Side-chain changes in a nanobody against an ABM domain-containing protein

The target was an ABM domain-containing protein from Terriglobales.

Target sequence: MFVLHVELKVKTGLQQALENTYREVFVPAISPQPGFQSANLLRPVEDGADYRLTLVFDNQSLQQAWVATDVHQQVWPQVESQCVGFSAIGYNTV

Starting nanobody, numbered sequentially along the chain: QVQLVESGGGLVQAGGSLRLSCAASGRTSSIELIGWFRQAPGKERESVAAIIFIDDLTHYADSVKGRFTISRDNSKNTVYLQMNSLKPEDTAVYYCAAYSSLSGGRGIKFDYWGQGTQVTVSS

Modelled complex:
Amino acid sequence: MFVLHVELKVKTGLQQALENTYREVFVPAISPQPGFQSANLLRPVEDGADYRLTLVFDNQSLQQAWVATDVHQQVWPQVESQCVGFSAIGYNTV
Amino acid sequence: QVQLVESGGGLVQAGGSLRLSCAASGRTSSIELIGWFRQAPGKERESVAAIIFIDDLTHYADSVKGRFTISRDNSKNTVYLQMNSLKPEDTAVYYCAAYSSLSGGRGIKFDYWGQGTQVTVSS
């Protein structure tokens, strides 16, 4: 499987808004995508630490196909606008 | 840095064909995915087609399936969009975009965009 870890540097005061956008907009958009397995948004235990979005797909090619979809172009900016920055690292399971 | 230049746009009658080209330059070995997008006046930009460099897997919007074909040459520096059976609703500015391992959007978004090429389909 392919796993994407996205570190989200959330704008101060927008943590609840990010969690709502994830549940109400992002999850419905990604859930029906070919090869989608799971998503988790991780809230940090320590104040001031970053959130982490964990996405699992059957393979990297299907995750990249998701990035190319029209629905991704519509929903990702809504997540990004709530962050001062983000970064992502991909993994393959052994 | 990655630079993208579109070409091949123009005016064509309904039912006709055009072939768009997306020429990539700069650090082209870092490109992992190229997509074609379009934007008609007063509308939001929408995805059209994409090619994933890992396995040359292609993806198409429902509105263009069976009519448009995305491909790339052996050099992997140029991606094509063959547009057949064109309709007036295909009229738009067409953009190519790249996802690159050099960007902060690694696997999340397209960070490099071309200038666009106009496609006009007359009835």

All structures, and all judgments of whether a change raised, lowered or preserved binding, were computed rather than measured.

(1) With I108D, the predicted interaction was undermined. In the binder's CDR3, I108 had packed against target V6, W76 and F86, with a backbone hydrogen bond to target H72. The variant could not be placed reliably, probably because a carboxylate is costly to bury among nonpolar side chains.

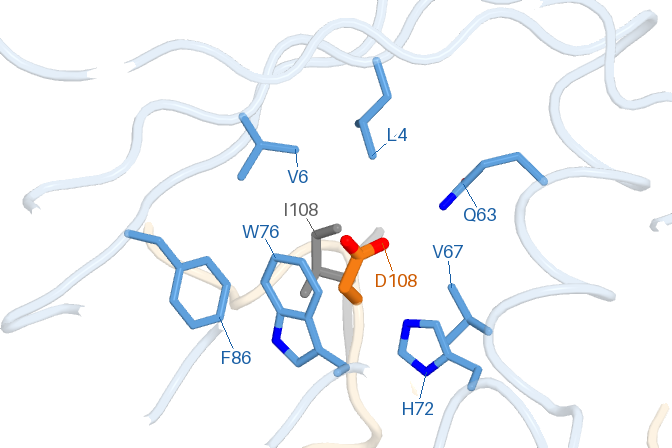
I108D near target V6, H72, W76 and F86, with the old side chain gray, the new one orange and target residues blue. Here and below, any dashes link polar atoms that lie close in one sampled model; the text follows the consensus of the predictions, so the two can differ.

(2) Checked in silico, I54K/D55S looked like a large downgrade. In CDR2, I54 had rested on target Q60 and D55 had hydrogen-bonded to target S61. No dependable binding mode emerged, and the effects of the two changes could not be separated.

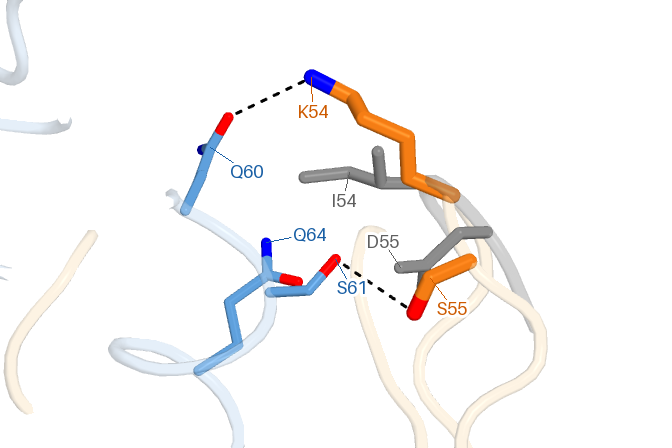
I54K/D55S near target Q60, S61 and Q64.

(3) Scoring I108T suggested essentially unchanged binding. Threonine kept all of isoleucine's contacts, although binder K109 lost its packing on target W76. A neutral, β-branched side chain apparently suited the site even with a hydroxyl group. The starting design remained the best so far.

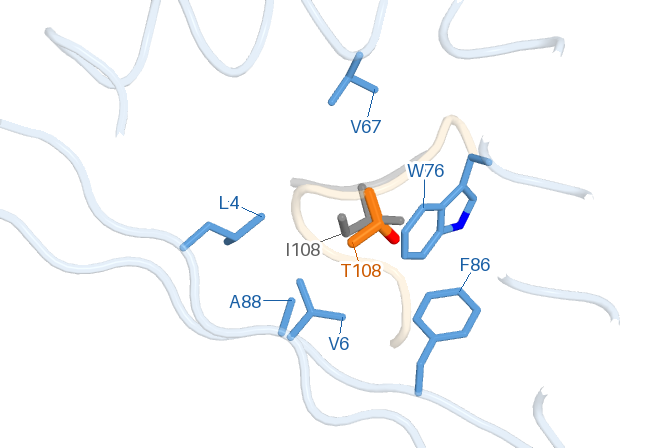
I108T near target V6, W76 and F86.

(4) I108V left the modelled interaction largely undisturbed. The shorter valine no longer reached target V6, but kept the packing on target W76 and F86 and the backbone bond to H72. The V6 contact thus seemed dispensable. Isoleucine was retained.

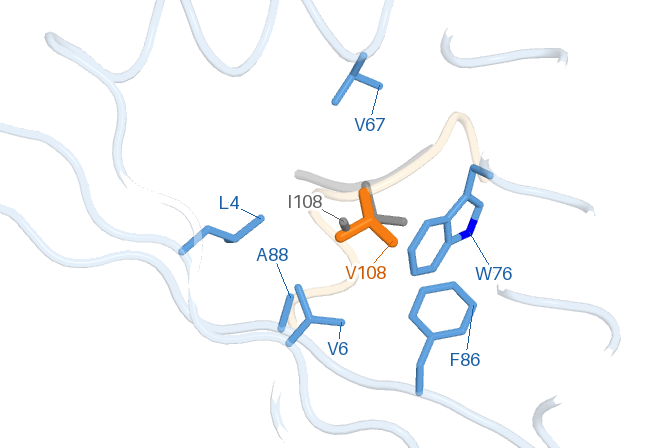
I108V near target V6, W76 and F86.

(5) L57Y looked like an upgrade in silico. Leucine in CDR2 had only grazed target S61, whereas tyrosine lay against target L62 and A65. The ring probably covered more of this helical surface, outweighing the loss of binder K109's contact with target W76. This variant became the best design so far.

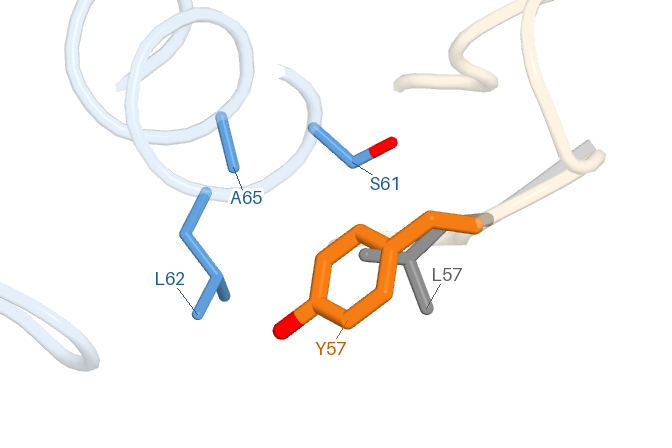
L57Y near target S61, L62 and A65.

(6) Scoring L33R suggested far poorer binding. L33, in CDR1, had packed against target Q64, and with arginine the complex became uncertain. A long, charged side chain may have been hard to accommodate so close to the target helix.

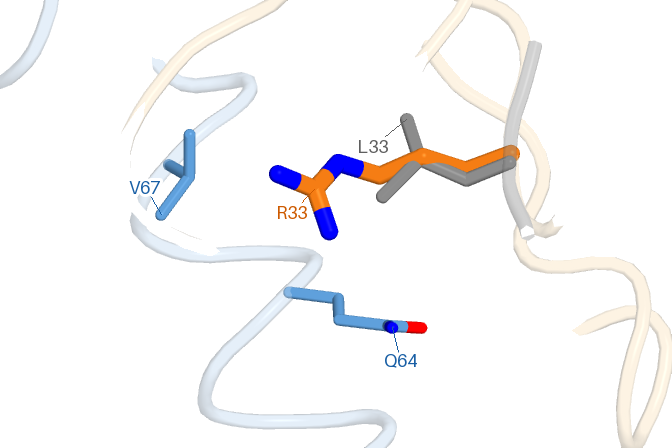
L33R near target Q64 and V67.

(7) With G107N, the predicted interaction was about the same. Asparagine preserved this CDR3 position's backbone hydrogen bond to target Q63 and added packing on target L4. There was evidently room for a side chain, but no clear benefit, and glycine stayed.

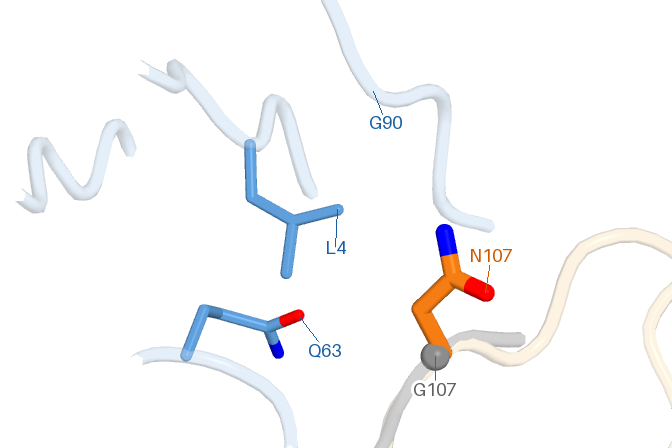
G107N near target L4 and Q63.

(8) Checked in silico, E32S appeared to be a downgrade. Both glutamate and serine hydrogen-bonded from CDR1 to target Q64, so the contacts did not explain the decline. Glutamate's reach or charge may have made it the better partner.

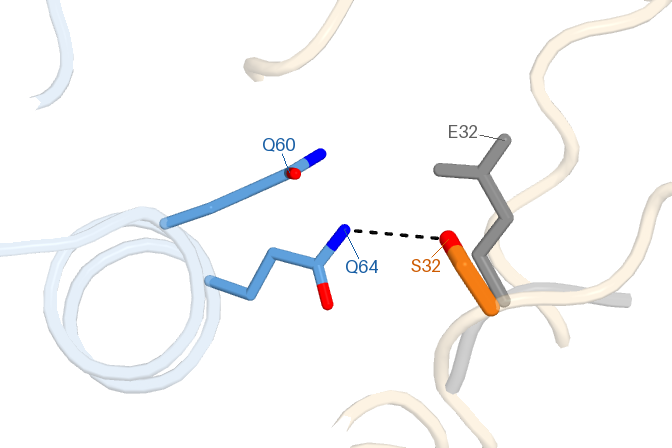
E32S near target Q60 and Q64.

(9) Scoring Y57W/I108R pointed to much poorer binding. Y57 had covered target L62 and A65, while I108 had sat among target V6, W76, F86 and A88. The variant had no trustworthy pose. A charge in the nonpolar site was a plausible cause, as with I108D, but tryptophan was never tested alone.

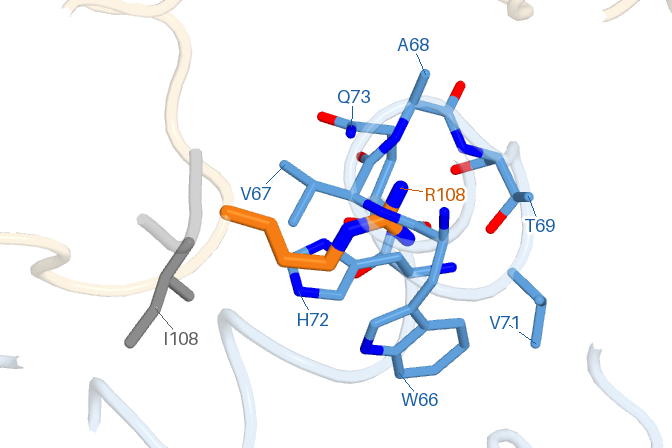
I108R near target V67, H72 and Q73, with the variant laid onto the earlier design's pose.

(10) Owing to I54P, the modelled interaction was severely undermined. Isoleucine had packed on target Q60, and the proline variant could not be positioned with confidence. Proline restricts the backbone and lacks an amide hydrogen, so it may have distorted CDR2 as well as removing that packing.

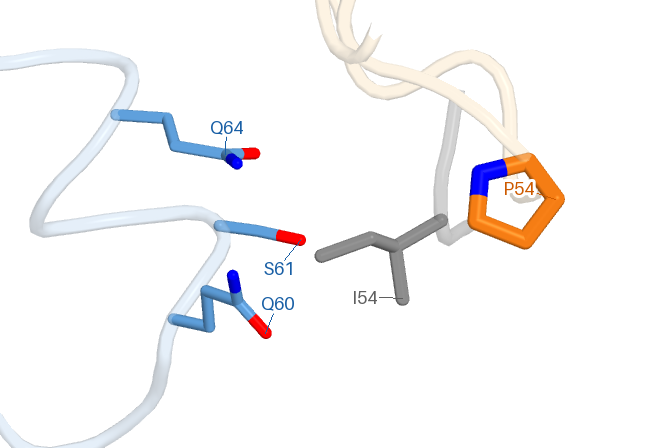
I54P near target Q60, S61 and Q64.

(11) In silico, L33P/I54T looked like a step down. L33 and I54 had packed on target Q64 and Q60, respectively; proline made no lasting contact, and threonine only brushed target S61. Binder E32 also lost its bond to target Q64, and binder I52 its contact with target A65. New packing of binder F37 on target A68 and binder I108 on target L4 apparently did not compensate. Neither change could be blamed alone.

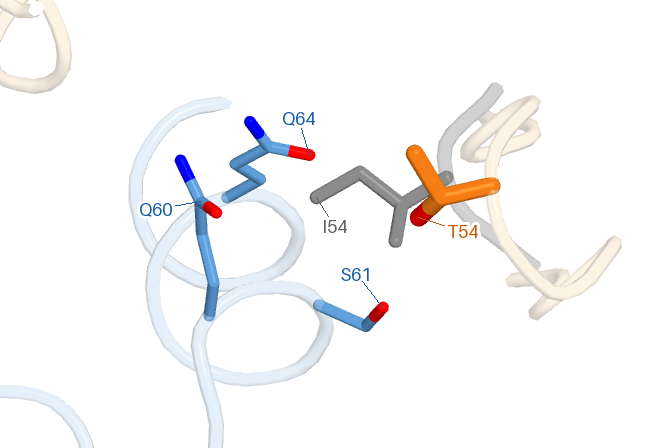
I54T near target Q60, S61 and Q64.

(12) Scoring H59Q indicated little change in binding. Histidine in CDR2 had lightly touched target A68 and T69. Glutamine packed on target A65 and hydrogen-bonded to its backbone, perhaps merely replacing bonds to water. The change was not carried forward.

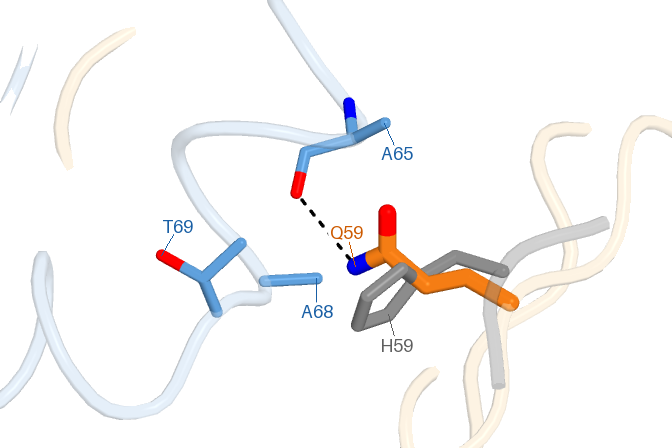
H59Q near target A65, A68 and T69.

(13) With I52V/R106G, the predicted interaction was reinforced. In CDR2, valine kept isoleucine's packing on target S61 and Q64 but gave up A65. In CDR3, arginine had skimmed target A88, and glycine skimmed both A88 and L4. Binder L33 gained target V67, while binder I108 lost target V6. The smaller residues may have let the loops settle better, though neither was tested separately. Both joined L57Y in the best design so far.

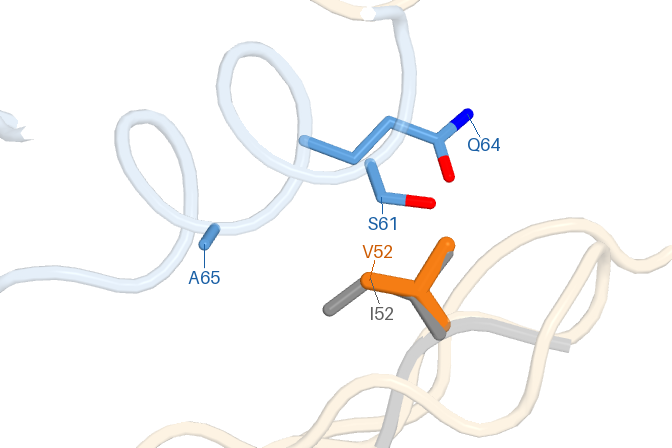
I52V near target S61, Q64 and A65.

(14) Checked in silico, L33Y looked like a large downgrade. Tyrosine packed on target Q64 and V67, just as leucine had. Binder E32 gained a hydrogen bond to target Q60, and binder H59 lost contact with target A68. These shifts hardly explained so large a drop, although the bulky ring may have disturbed the fit.

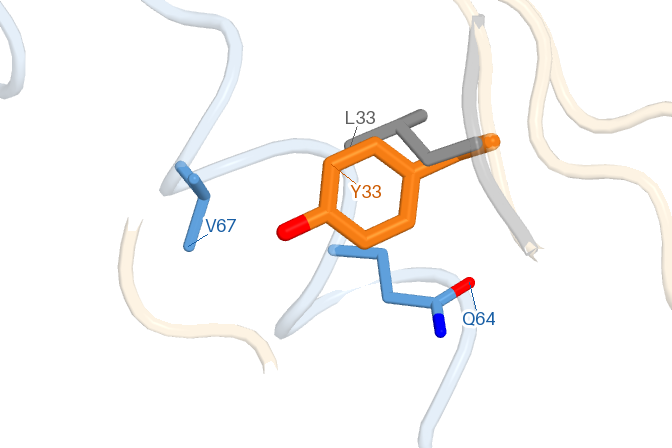
L33Y near target Q64 and V67.

(15) Scoring Y99L suggested better binding. Tyrosine in CDR3 had scarcely reached target Q64, whereas leucine packed on target V67, a contact that binder L33 gave up. Binder G104 also formed a backbone-to-backbone hydrogen bond with A88 on a target strand. The aliphatic pairing and a better-seated loop may both have contributed. Y99L was added to the best design so far.

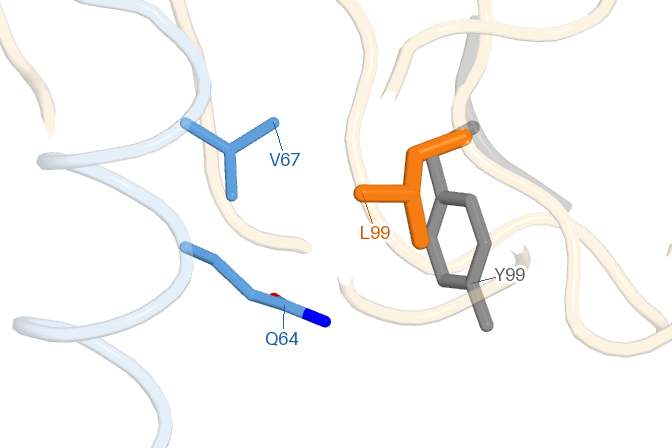
Y99L near target Q64 and V67.

(16) With L33I/G107D, the computed interaction was greatly weakened. Isoleucine still packed on target Q64, and aspartate kept the backbone bond to target Q63 while adding contact with L4. Binder Y57 lost target S61, and binder H59 moved from target A68 to T69. Since neutral asparagine had been tolerated at 107, a charge beside target L4 was suspect, but branching at 33 could also have been responsible.

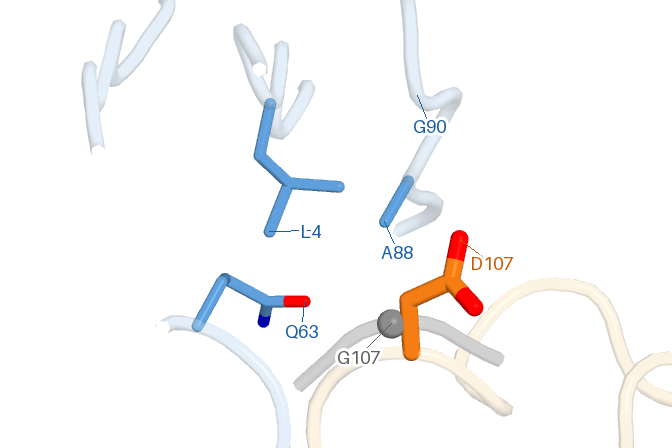
G107D near target L4, Q63 and A88.

The best design overall was variant 15, carrying I52V/L57Y/Y99L/R106G. It was predicted to bind far better than the starting nanobody, with a confidently modelled interface.

Final sequence: QVQLVESGGGLVQAGGSLRLSCAASGRTSSIELIGWFRQAPGKERESVAAIVFIDDYTHYADSVKGRFTISRDNSKNTVYLQMNSLKPEDTAVYYCAALSSLSGGGGIKFDYWGQGTQVTVSS

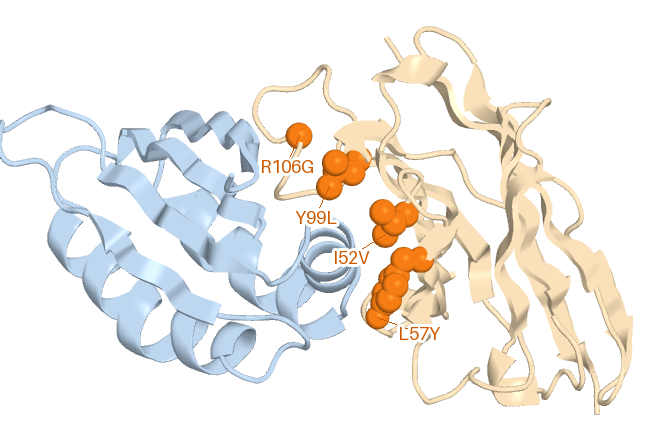
The final complex, with the target pale blue, the binder pale orange and side chains that differ from the start as orange spheres.

The predictions favored a neutral, β-branched residue at binder position 108, against target L4, W76 and F86, with isoleucine, valine and threonine performing alike. Beside it, binder K109 formed a salt bridge with target E80, and the CDR3 backbone bonded to target Q63, H72 and A88. The helical target surface from S61 to A68 favored close packing: tyrosine at binder 57 over target L62 and A65, and leucine at binder 99 joining binder F110 on target V67. The small binder residues V52 and G106 were favored as a pair.

The models also supported keeping binder E32 and L33 against target Q64, and binder I54. Binder D55, bonded to target S61, was never changed alone, and the framework contacts of F37 with target Q73 and S47 with target A68 and D70 went untested. The predictions argued against charge at binder 108 and possibly 107, arginine or tyrosine at 33, serine at 32 and proline at 54.